# Side-chain swaps in a minibinder against Rad50

The target is the DNA double-strand break repair Rad50 ATPase from Pyrococcus furiosus.

Target sequence: MENLRQLKEKLGDKSPEDIKKLLEELETKKTTIEEERNEITQRIGELKNKIGDLKTAIEELKKAKGKCPVCGRELTDEHREELLSKYHLDLNNSKNTLAKLIDRKSELERELRRIDMEIKRLTPLLTVAEQIRSIEEELN

Starting binder sequence: SLKEFFKNLINEFASGASPEELRELVEESFEFYRELVEENGGDEEEAEEEFKFYYRAALEIIEVAEL

This is the structural model for those sequences.
Amino acid sequence: MENLRQLKEKLGDKSPEDIKKLLEELETKKTTIEEERNEITQRIGELKNKIGDLKTAIEELKKAKGKCPVCGRELTDEHREELLSKYHLDLNNSKNTLAKLIDRKSELERELRRIDMEIKRLTPLLTVAEQIRSIEEELN
Amino acid sequence: SLKEFFKNLINEFASGASPEELRELVEESFEFYRELVEENGGDEEEAEEEFKFYYRAALEIIEVAEL
């Protein structure tokens, strides 16, 4: 727990207005990052669903007989292999994208933590700066 | 670095590494913990929090590999 002398040393010559501006900038940055994190979270869910659908489609195609479930043409071994290759490519691309989104989401969450810590640091400094301003105004 | 290690994990996942292979890689990530502490100016508490974010992300990637 920091004492008043330590807070005054950390405050330096900053005014209440200086600290309020820093806090406003941090809150704006936090909002922007939260919006990106939420968009990425939604996209992760969509990709997980797509990956599940692709896996199901691959299994159905492997055991399909007669007509192709996609185009209705005769399902030859060559046609089956072409579709499986396309589905496996799409599956791999989807997994790669999902992993990159998970990485980005983690980066944004780490940044949000850093912003919250800075807000936590500045809040008591604002209180001290306001108390000093109030005392100075009463003495005048 | 742990950041570079995590990029390698993603590349291995994209290359078709099994969940077990990915778990073995995650165990190797602890080799980077001391470097992470130095990157955080010796602050072990901050390094631990940063490591937890990477670790949770790695577990999520393994879960995707298990789908």

Every structure and every shift in binding described here is computed, not measured.

## Step 1: Glu60 to Thr

Glu60, in the binder's third helix, forms a salt bridge with target Lys48 and rests against Ile102. What happens when it becomes Thr?

Predicted binding is much weaker, and the starting design remains the current lead. The variant cannot be placed reliably on the target, so contacts offer no explanation. Thr has less reach than Glu and suits helices less well, and either could matter.

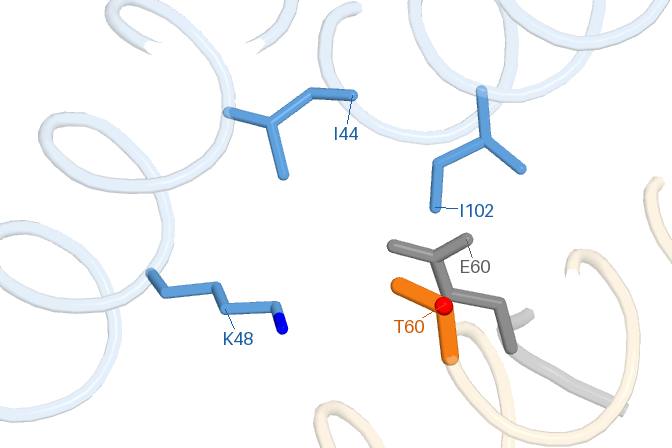
Glu60 to Thr, with the old side chain gray, the new one orange, and target Ile44, Lys48 and Ile102 blue. Dashes in these pictures mark polar contacts in a single prediction; the text follows the consensus of the predictions, so the two can differ.

## Step 2: Phe13 to Leu

In the binder's first helix, Phe13 lies against target Lys95 and Ala99. How does Leu fare there?

Predicted binding is stronger, and this design becomes the current lead. Leu13 only grazes target Lys95, Asn96 and Ala99, but binder Ile10 now meets target Lys100, while binder Glu50 touches target Arg110 and pairs with Arg114. The smaller side chain may let the helices settle differently. Glu60 loses its salt bridge, which therefore seems dispensable.

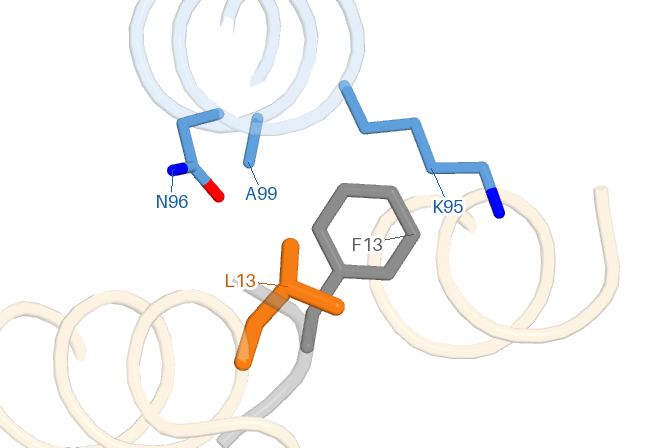
Phe13 to Leu beside target Lys95, Asn96 and Ala99.

## Step 3: Leu67 to Gln

Leu67, in the loop ending the binder, touches target Ile51 and makes a backbone hydrogen bond to Lys55. What does Gln do here?

The variant is expected to be a much weaker binder and is dropped. No dependable bound structure emerges, though a polar amide is plausibly a poor partner for the hydrophobic Ile51.

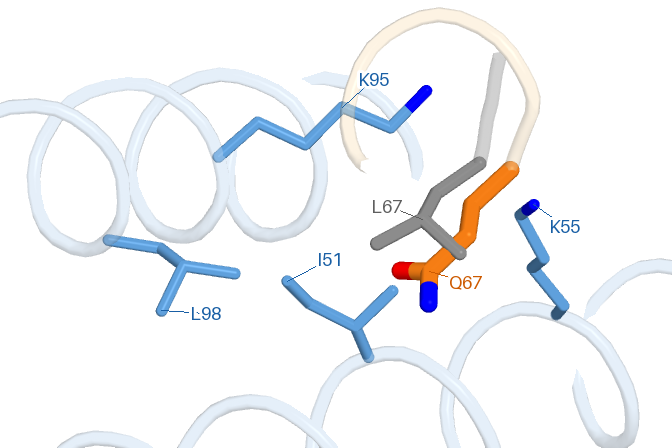
Leu67 to Gln near target Ile51, Lys55, Lys95 and Leu98.

## Step 4: Ala57 to Ser

Ala57, in the binder's third helix, just brushes target Ile102 and Ser106. What comes of swapping it for Ser?

Predicted binding weakens, so Ala stays. Ser57 forms a hydrogen bond to target Ser106, while binder Phe53 loses its backbone bond to that residue. The helices probably pass too closely here to accommodate an extra hydroxyl comfortably.

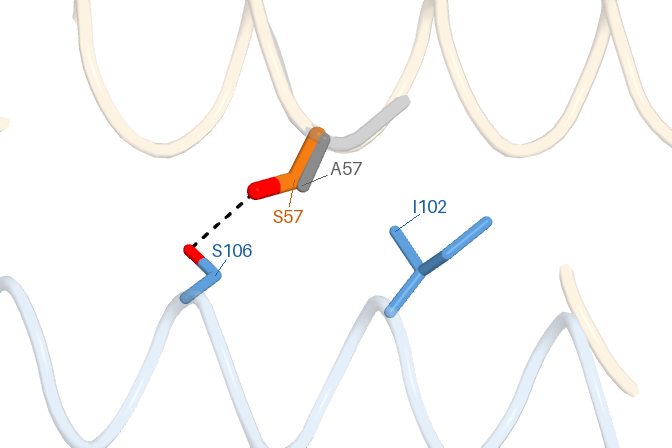
Ala57 to Ser opposite target Ile102 and Ser106.

## Step 5: Phe53 to Trp

Binder Phe53, a turn earlier, lies across target Glu109, Arg110 and Arg113 and has a backbone hydrogen bond to Ser106. How does the larger Trp compare?

It is expected to give a weaker binder and is not kept. Trp53 retains the packing but loses the hydrogen bond, and binder Glu46 and Glu50 lose their salt bridges to target Arg113 and Arg114. The bulky ring may hold these charged partners apart.

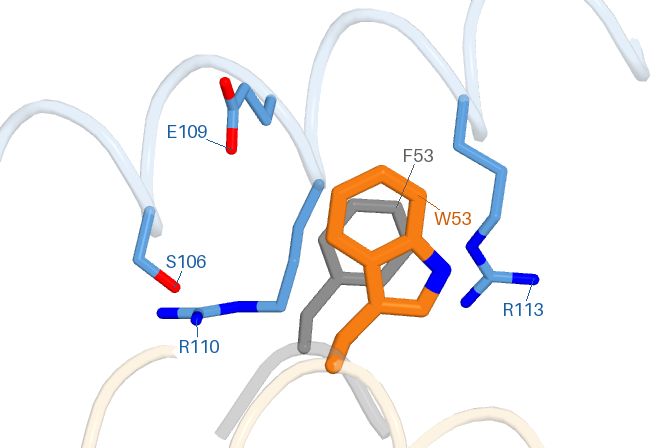
Phe53 to Trp with target Ser106, Glu109, Arg110 and Arg113.

## Step 6: Ile61 to Val

Ile61, in the binder's third helix, sits against target Ala99 and Ile102. What if it is shortened by one carbon to Val?

Predicted binding becomes far weaker, and Ile is retained. Val61 loses Ala99 and scarcely reaches Ile102, while binder Glu50 slips off target Arg110. The missing carbon likely leaves a gap in the hydrophobic packing.

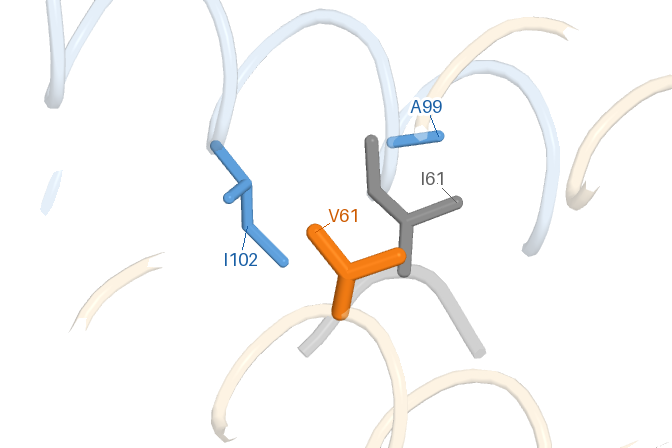
Ile61 to Val facing target Ala99 and Ile102.

## Step 7: Glu49 to Gln

Glu49, in the binder's third helix, leans on target Arg113. What follows when neutral Gln takes its place?

Predicted binding is about the same, and the current lead stands. Gln49 keeps the contact, and binder Arg56 gains a salt bridge to target Glu109. The charge at position 49 appears to contribute little.

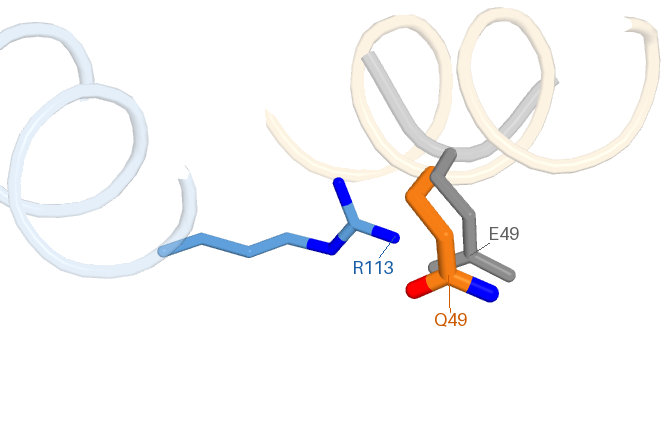
Glu49 to Gln next to target Arg113.

## Step 8: Leu67 to Ile

Binder Leu67 meets target Ile51, with a backbone hydrogen bond to Lys55. How does its isomer Ile perform at the chain's end?

A weaker binder is expected, so Leu stays. Both contacts persist and leave the loss unexplained. Ile branches closer to the backbone, which may give a less comfortable fit despite similar hydrophobicity.

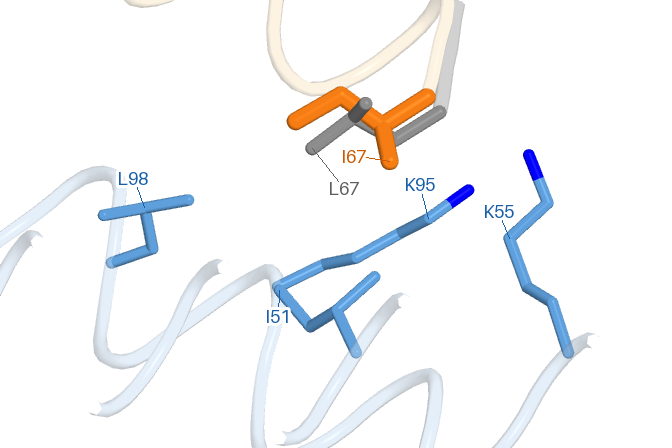
Leu67 to Ile among target Ile51, Lys55, Lys95 and Leu98.

## Step 9: Glu50 to Val

Glu50, in the binder's third helix, touches target Arg110 and forms a salt bridge with Arg114. What is the effect of Val?

Predicted binding is weaker, and the swap is discarded. Val50 makes only glancing contact with Arg110 and cannot pair with Arg114. This positively charged patch probably favors an acidic partner.

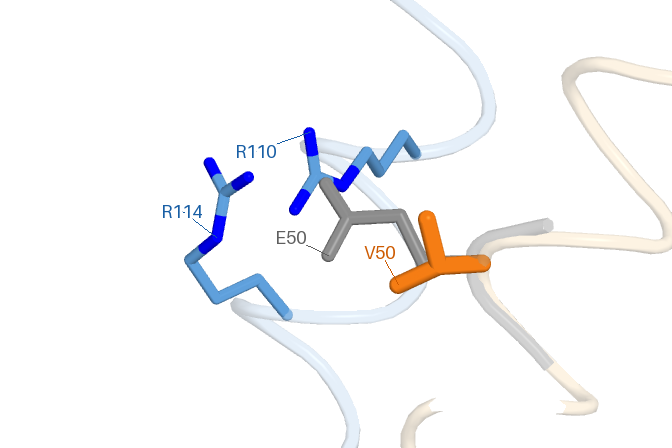
Glu50 to Val near target Arg110 and Arg114.

## Step 10: Tyr54 to Phe

Binder Tyr54, in the same helix, rests on target Arg110. Does removing its hydroxyl to give Phe make a difference?

Predicted binding hardly moves, and the current lead keeps Tyr. Phe54 also lies against Arg110, suggesting that the ring supplies this contact without help from the hydroxyl.

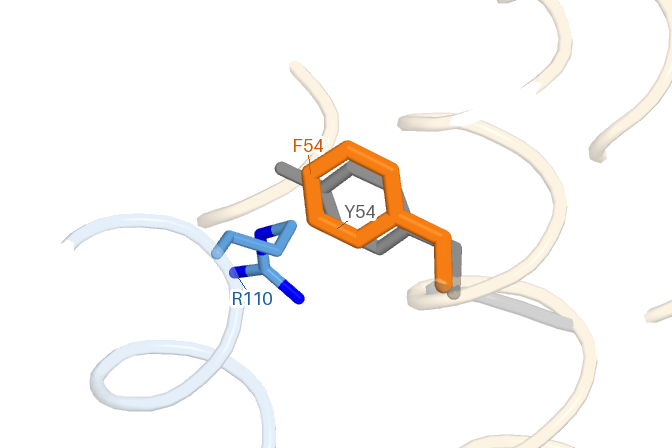
Tyr54 to Phe alongside target Arg110.

## Step 11: Phe53 to Leu

Binder Phe53 spans target Glu109, Arg110 and Arg113, with a backbone hydrogen bond to Ser106. What happens with the smaller Leu?

This design is expected to be a stronger binder and becomes the current lead, carrying Leu13 and Leu53. The new residue keeps the hydrogen bond but now packs only against Arg110. Since Trp goes the other way, less bulk seems to fit better here, even with fewer contacts.

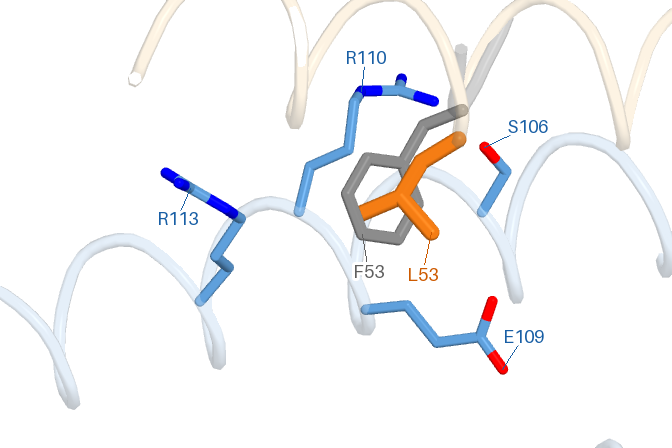
Phe53 to Leu beside target Ser106, Glu109, Arg110 and Arg113.

## Step 12: Ala57 to Leu

Binder Ala57 still makes only light contact with target Ile102 and Ser106. What does the longer Leu bring?

Much weaker binding is predicted, and Ala remains. Leu57 presses on Ser106, and binder Lys7 gains salt bridges to target Asp103 and Glu107, but binder Ile10, Glu50 and Leu53 all give up contacts. Together with the Ser result, this suggests a tight spot where added bulk shifts the binder.

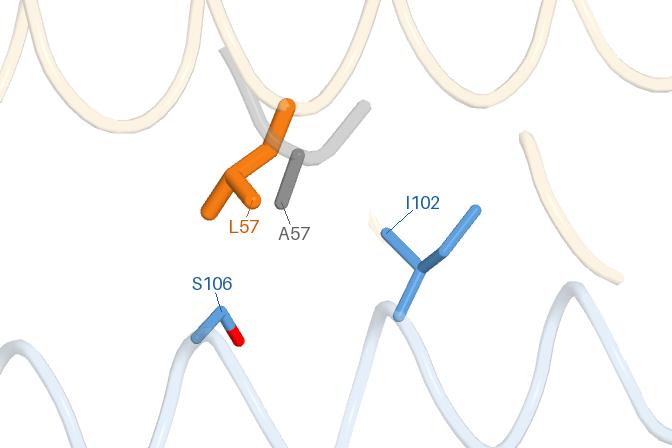
Ala57 to Leu facing target Ile102 and Ser106.

## Step 13: Asn40 to Arg

Asn40, in the binder's second helix, skims target Arg114. How does the design respond to Arg at this position?

Predicted binding is essentially unchanged, and the swap is left out. Arg40 finds no lasting partner on the target. It probably sits far enough toward the edge to turn away from the like charge.

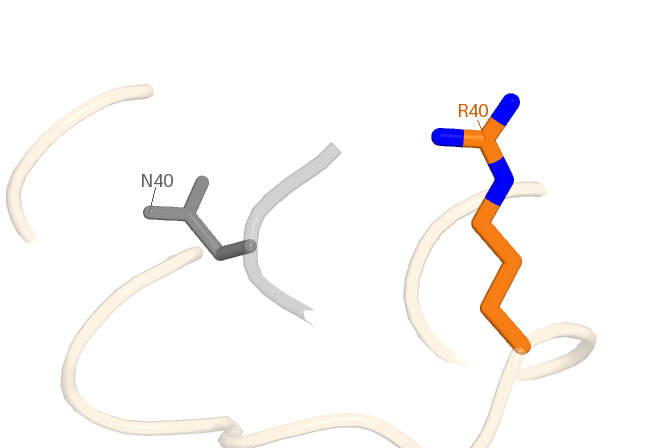
Asn40 to Arg, with the old binder laid onto the new pose and no target residue close enough to draw.

## Step 14: Glu50 to Asp

Binder Glu50 lies against target Arg110 and pairs with Arg114. What if the shorter acid Asp replaces it?

The two designs are expected to bind about equally, so Glu stays. Asp50 preserves both contacts and adds a salt bridge to target Arg113. Set beside Val, this implies that negative charge matters more here than exact length.

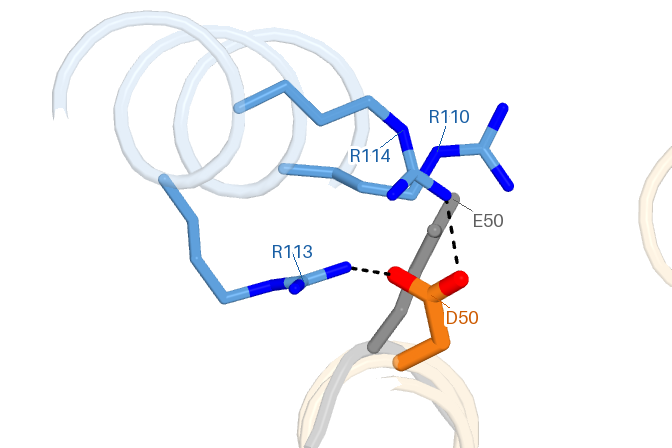
Glu50 to Asp with target Arg110, Arg113 and Arg114.

## Step 15: Val64 to Ser

Val64, late in the binder's third helix, nestles against target Lys95 and Leu98. How does Ser compare?

Predicted binding is far weaker, and the current lead holds. Ser64 keeps Leu98 but loses Lys95, and binder Phe6 parts from target Asp103. A small polar group likely covers the leucine and the lysine's carbon chain poorly.

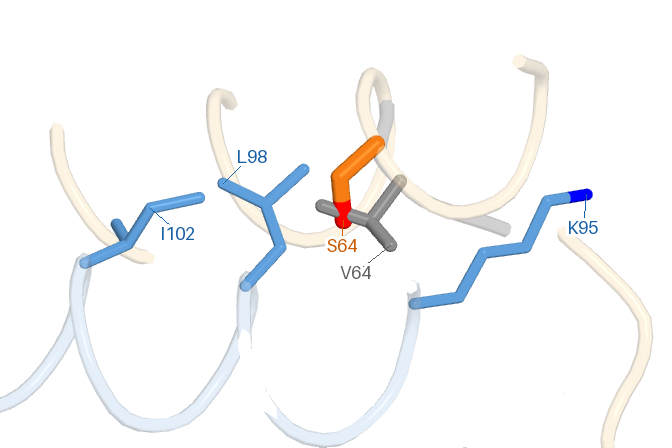
Val64 to Ser near target Lys95, Leu98 and Ile102.

## Step 16: Glu49 to Asn

Binder Glu49 touches target Arg113. What results from Asn, which is both shorter and neutral?

No clear change in binding is predicted, and Glu is retained. Asn49 has no stable target contact, but Arg113 gains a hydrogen bond with binder Asn40 and a salt bridge with binder Glu50. These may compensate, or position 49 may simply matter little.

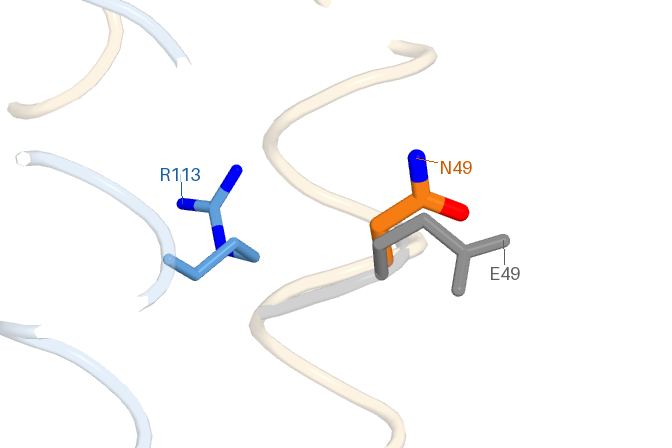
Glu49 to Asn beside target Arg113.

## Step 17: Leu67 to Gln, with Leu53 present

In the current lead, Leu67 still touches target Ile51, but its backbone hydrogen bond goes to target Lys95. How does Gln fare in this setting?

Predicted binding is weaker, and the swap is set aside. Gln67 makes a backbone hydrogen bond to target Lys55 but loses Ile51, which points to the value of that hydrophobic contact.

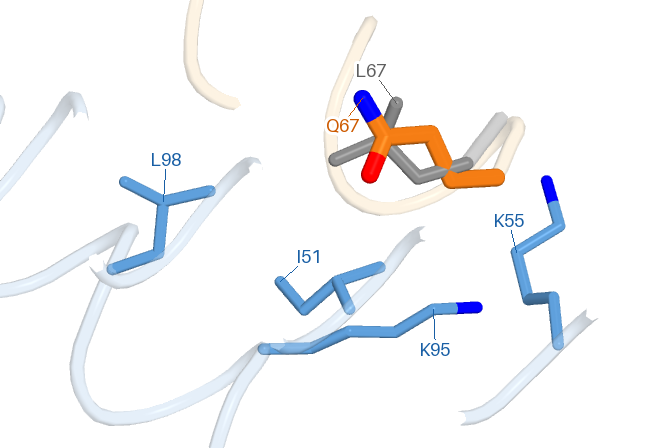
Leu67 to Gln with target Ile51, Lys55, Lys95 and Leu98.

## Step 18: Leu67 to Ile, with Leu53 present

What if that same binder Leu67, resting on target Ile51 and hydrogen-bonded to Lys95, becomes Ile?

The result is expected to be a weaker binder, so Leu remains. Ile67 leaves Ile51 to lie against target Lys55 and Lys95, with a backbone hydrogen bond to Lys55. Binder Leu53 also loses its bond to target Ser106. Shape, as well as hydrophobicity, seems to count at position 67.

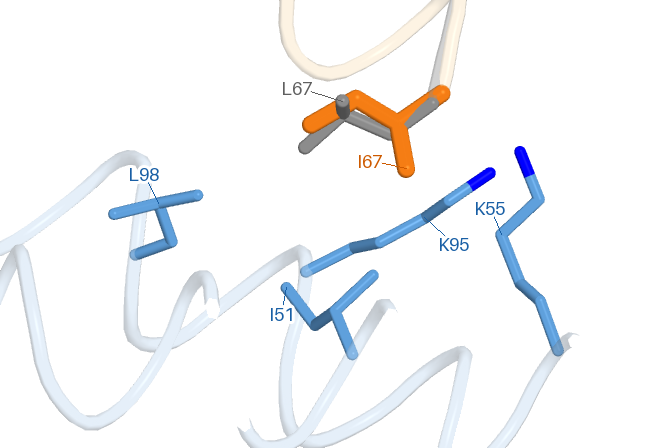
Leu67 to Ile near target Ile51, Lys55, Lys95 and Leu98.

## Step 19: Phe6 to Lys

Phe6, in the binder's first helix, lies against target Asp103. What does swapping it for Lys do?

Stronger binding is predicted, making this the current lead. Lys6 packs against target Asp103 and Glu107 and forms salt bridges with both, while binder Lys3 also reaches Glu107. Matching these acids with a positive charge apparently outweighs two losses: Glu50's packing against target Arg110 and Leu53's backbone bond to target Ser106.

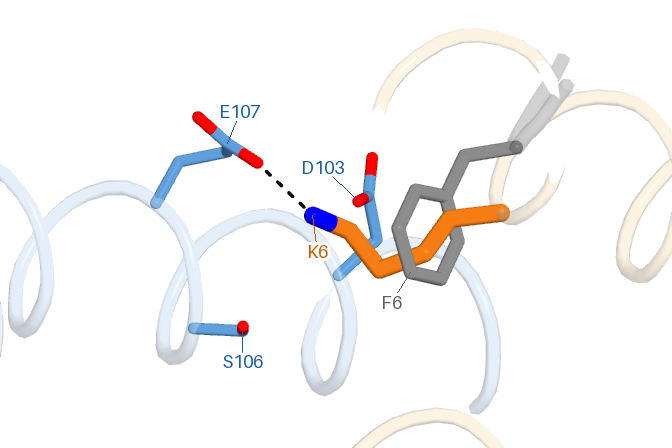
Phe6 to Lys opposite target Asp103, Ser106 and Glu107.

## The final design

The best design overall combines Phe13 to Leu, Phe53 to Leu and Phe6 to Lys. It is expected to be a much stronger binder than the starting design, and its interface is modelled with confidence.

Final binder sequence: SLKEFKKNLINELASGASPEELRELVEESFEFYRELVEENGGDEEEAEEEFKLYYRAALEIIEVAEL

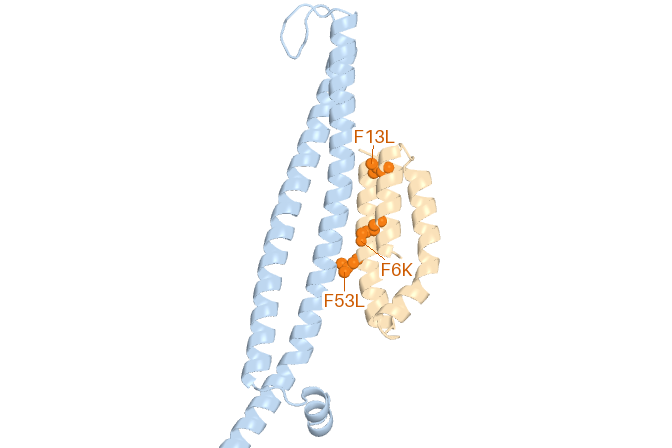
The final complex, with the target pale blue, the binder pale orange and the side chains that differ from the start as orange spheres.

## What this target wants from a binder

The predictions favor well-fitted hydrophobic side chains near the binder's end: Ile61 against target Ile102, Val64 against target Lys95 and Leu98, and Leu67 against target Ile51. The shorter, more polar or differently branched replacements tried there all weaken predicted binding. Binder Glu60, also against Ile102, is strongly preferred to Thr.

Midway along the third helix, the predictions discourage bulk. Binder position 57 does best as Ala, and position 53 does better as Leu than as Phe or Trp. In the first helix, position 13 likewise favors Leu over Phe, while Ile10, never swapped, lies across target Ala99, Lys100 and Asp103.

Complementary charge is favored in two places: Lys at binder position 6, facing target Asp103 and Glu107, and Glu or Asp at position 50, facing target Arg110 and Arg114. Binder Glu46 and Arg56 also pair with target Arg113 and Glu109, respectively, though neither is tested by a swap. Binder positions 40, 49 and 54 accept the replacements tried with little predicted effect.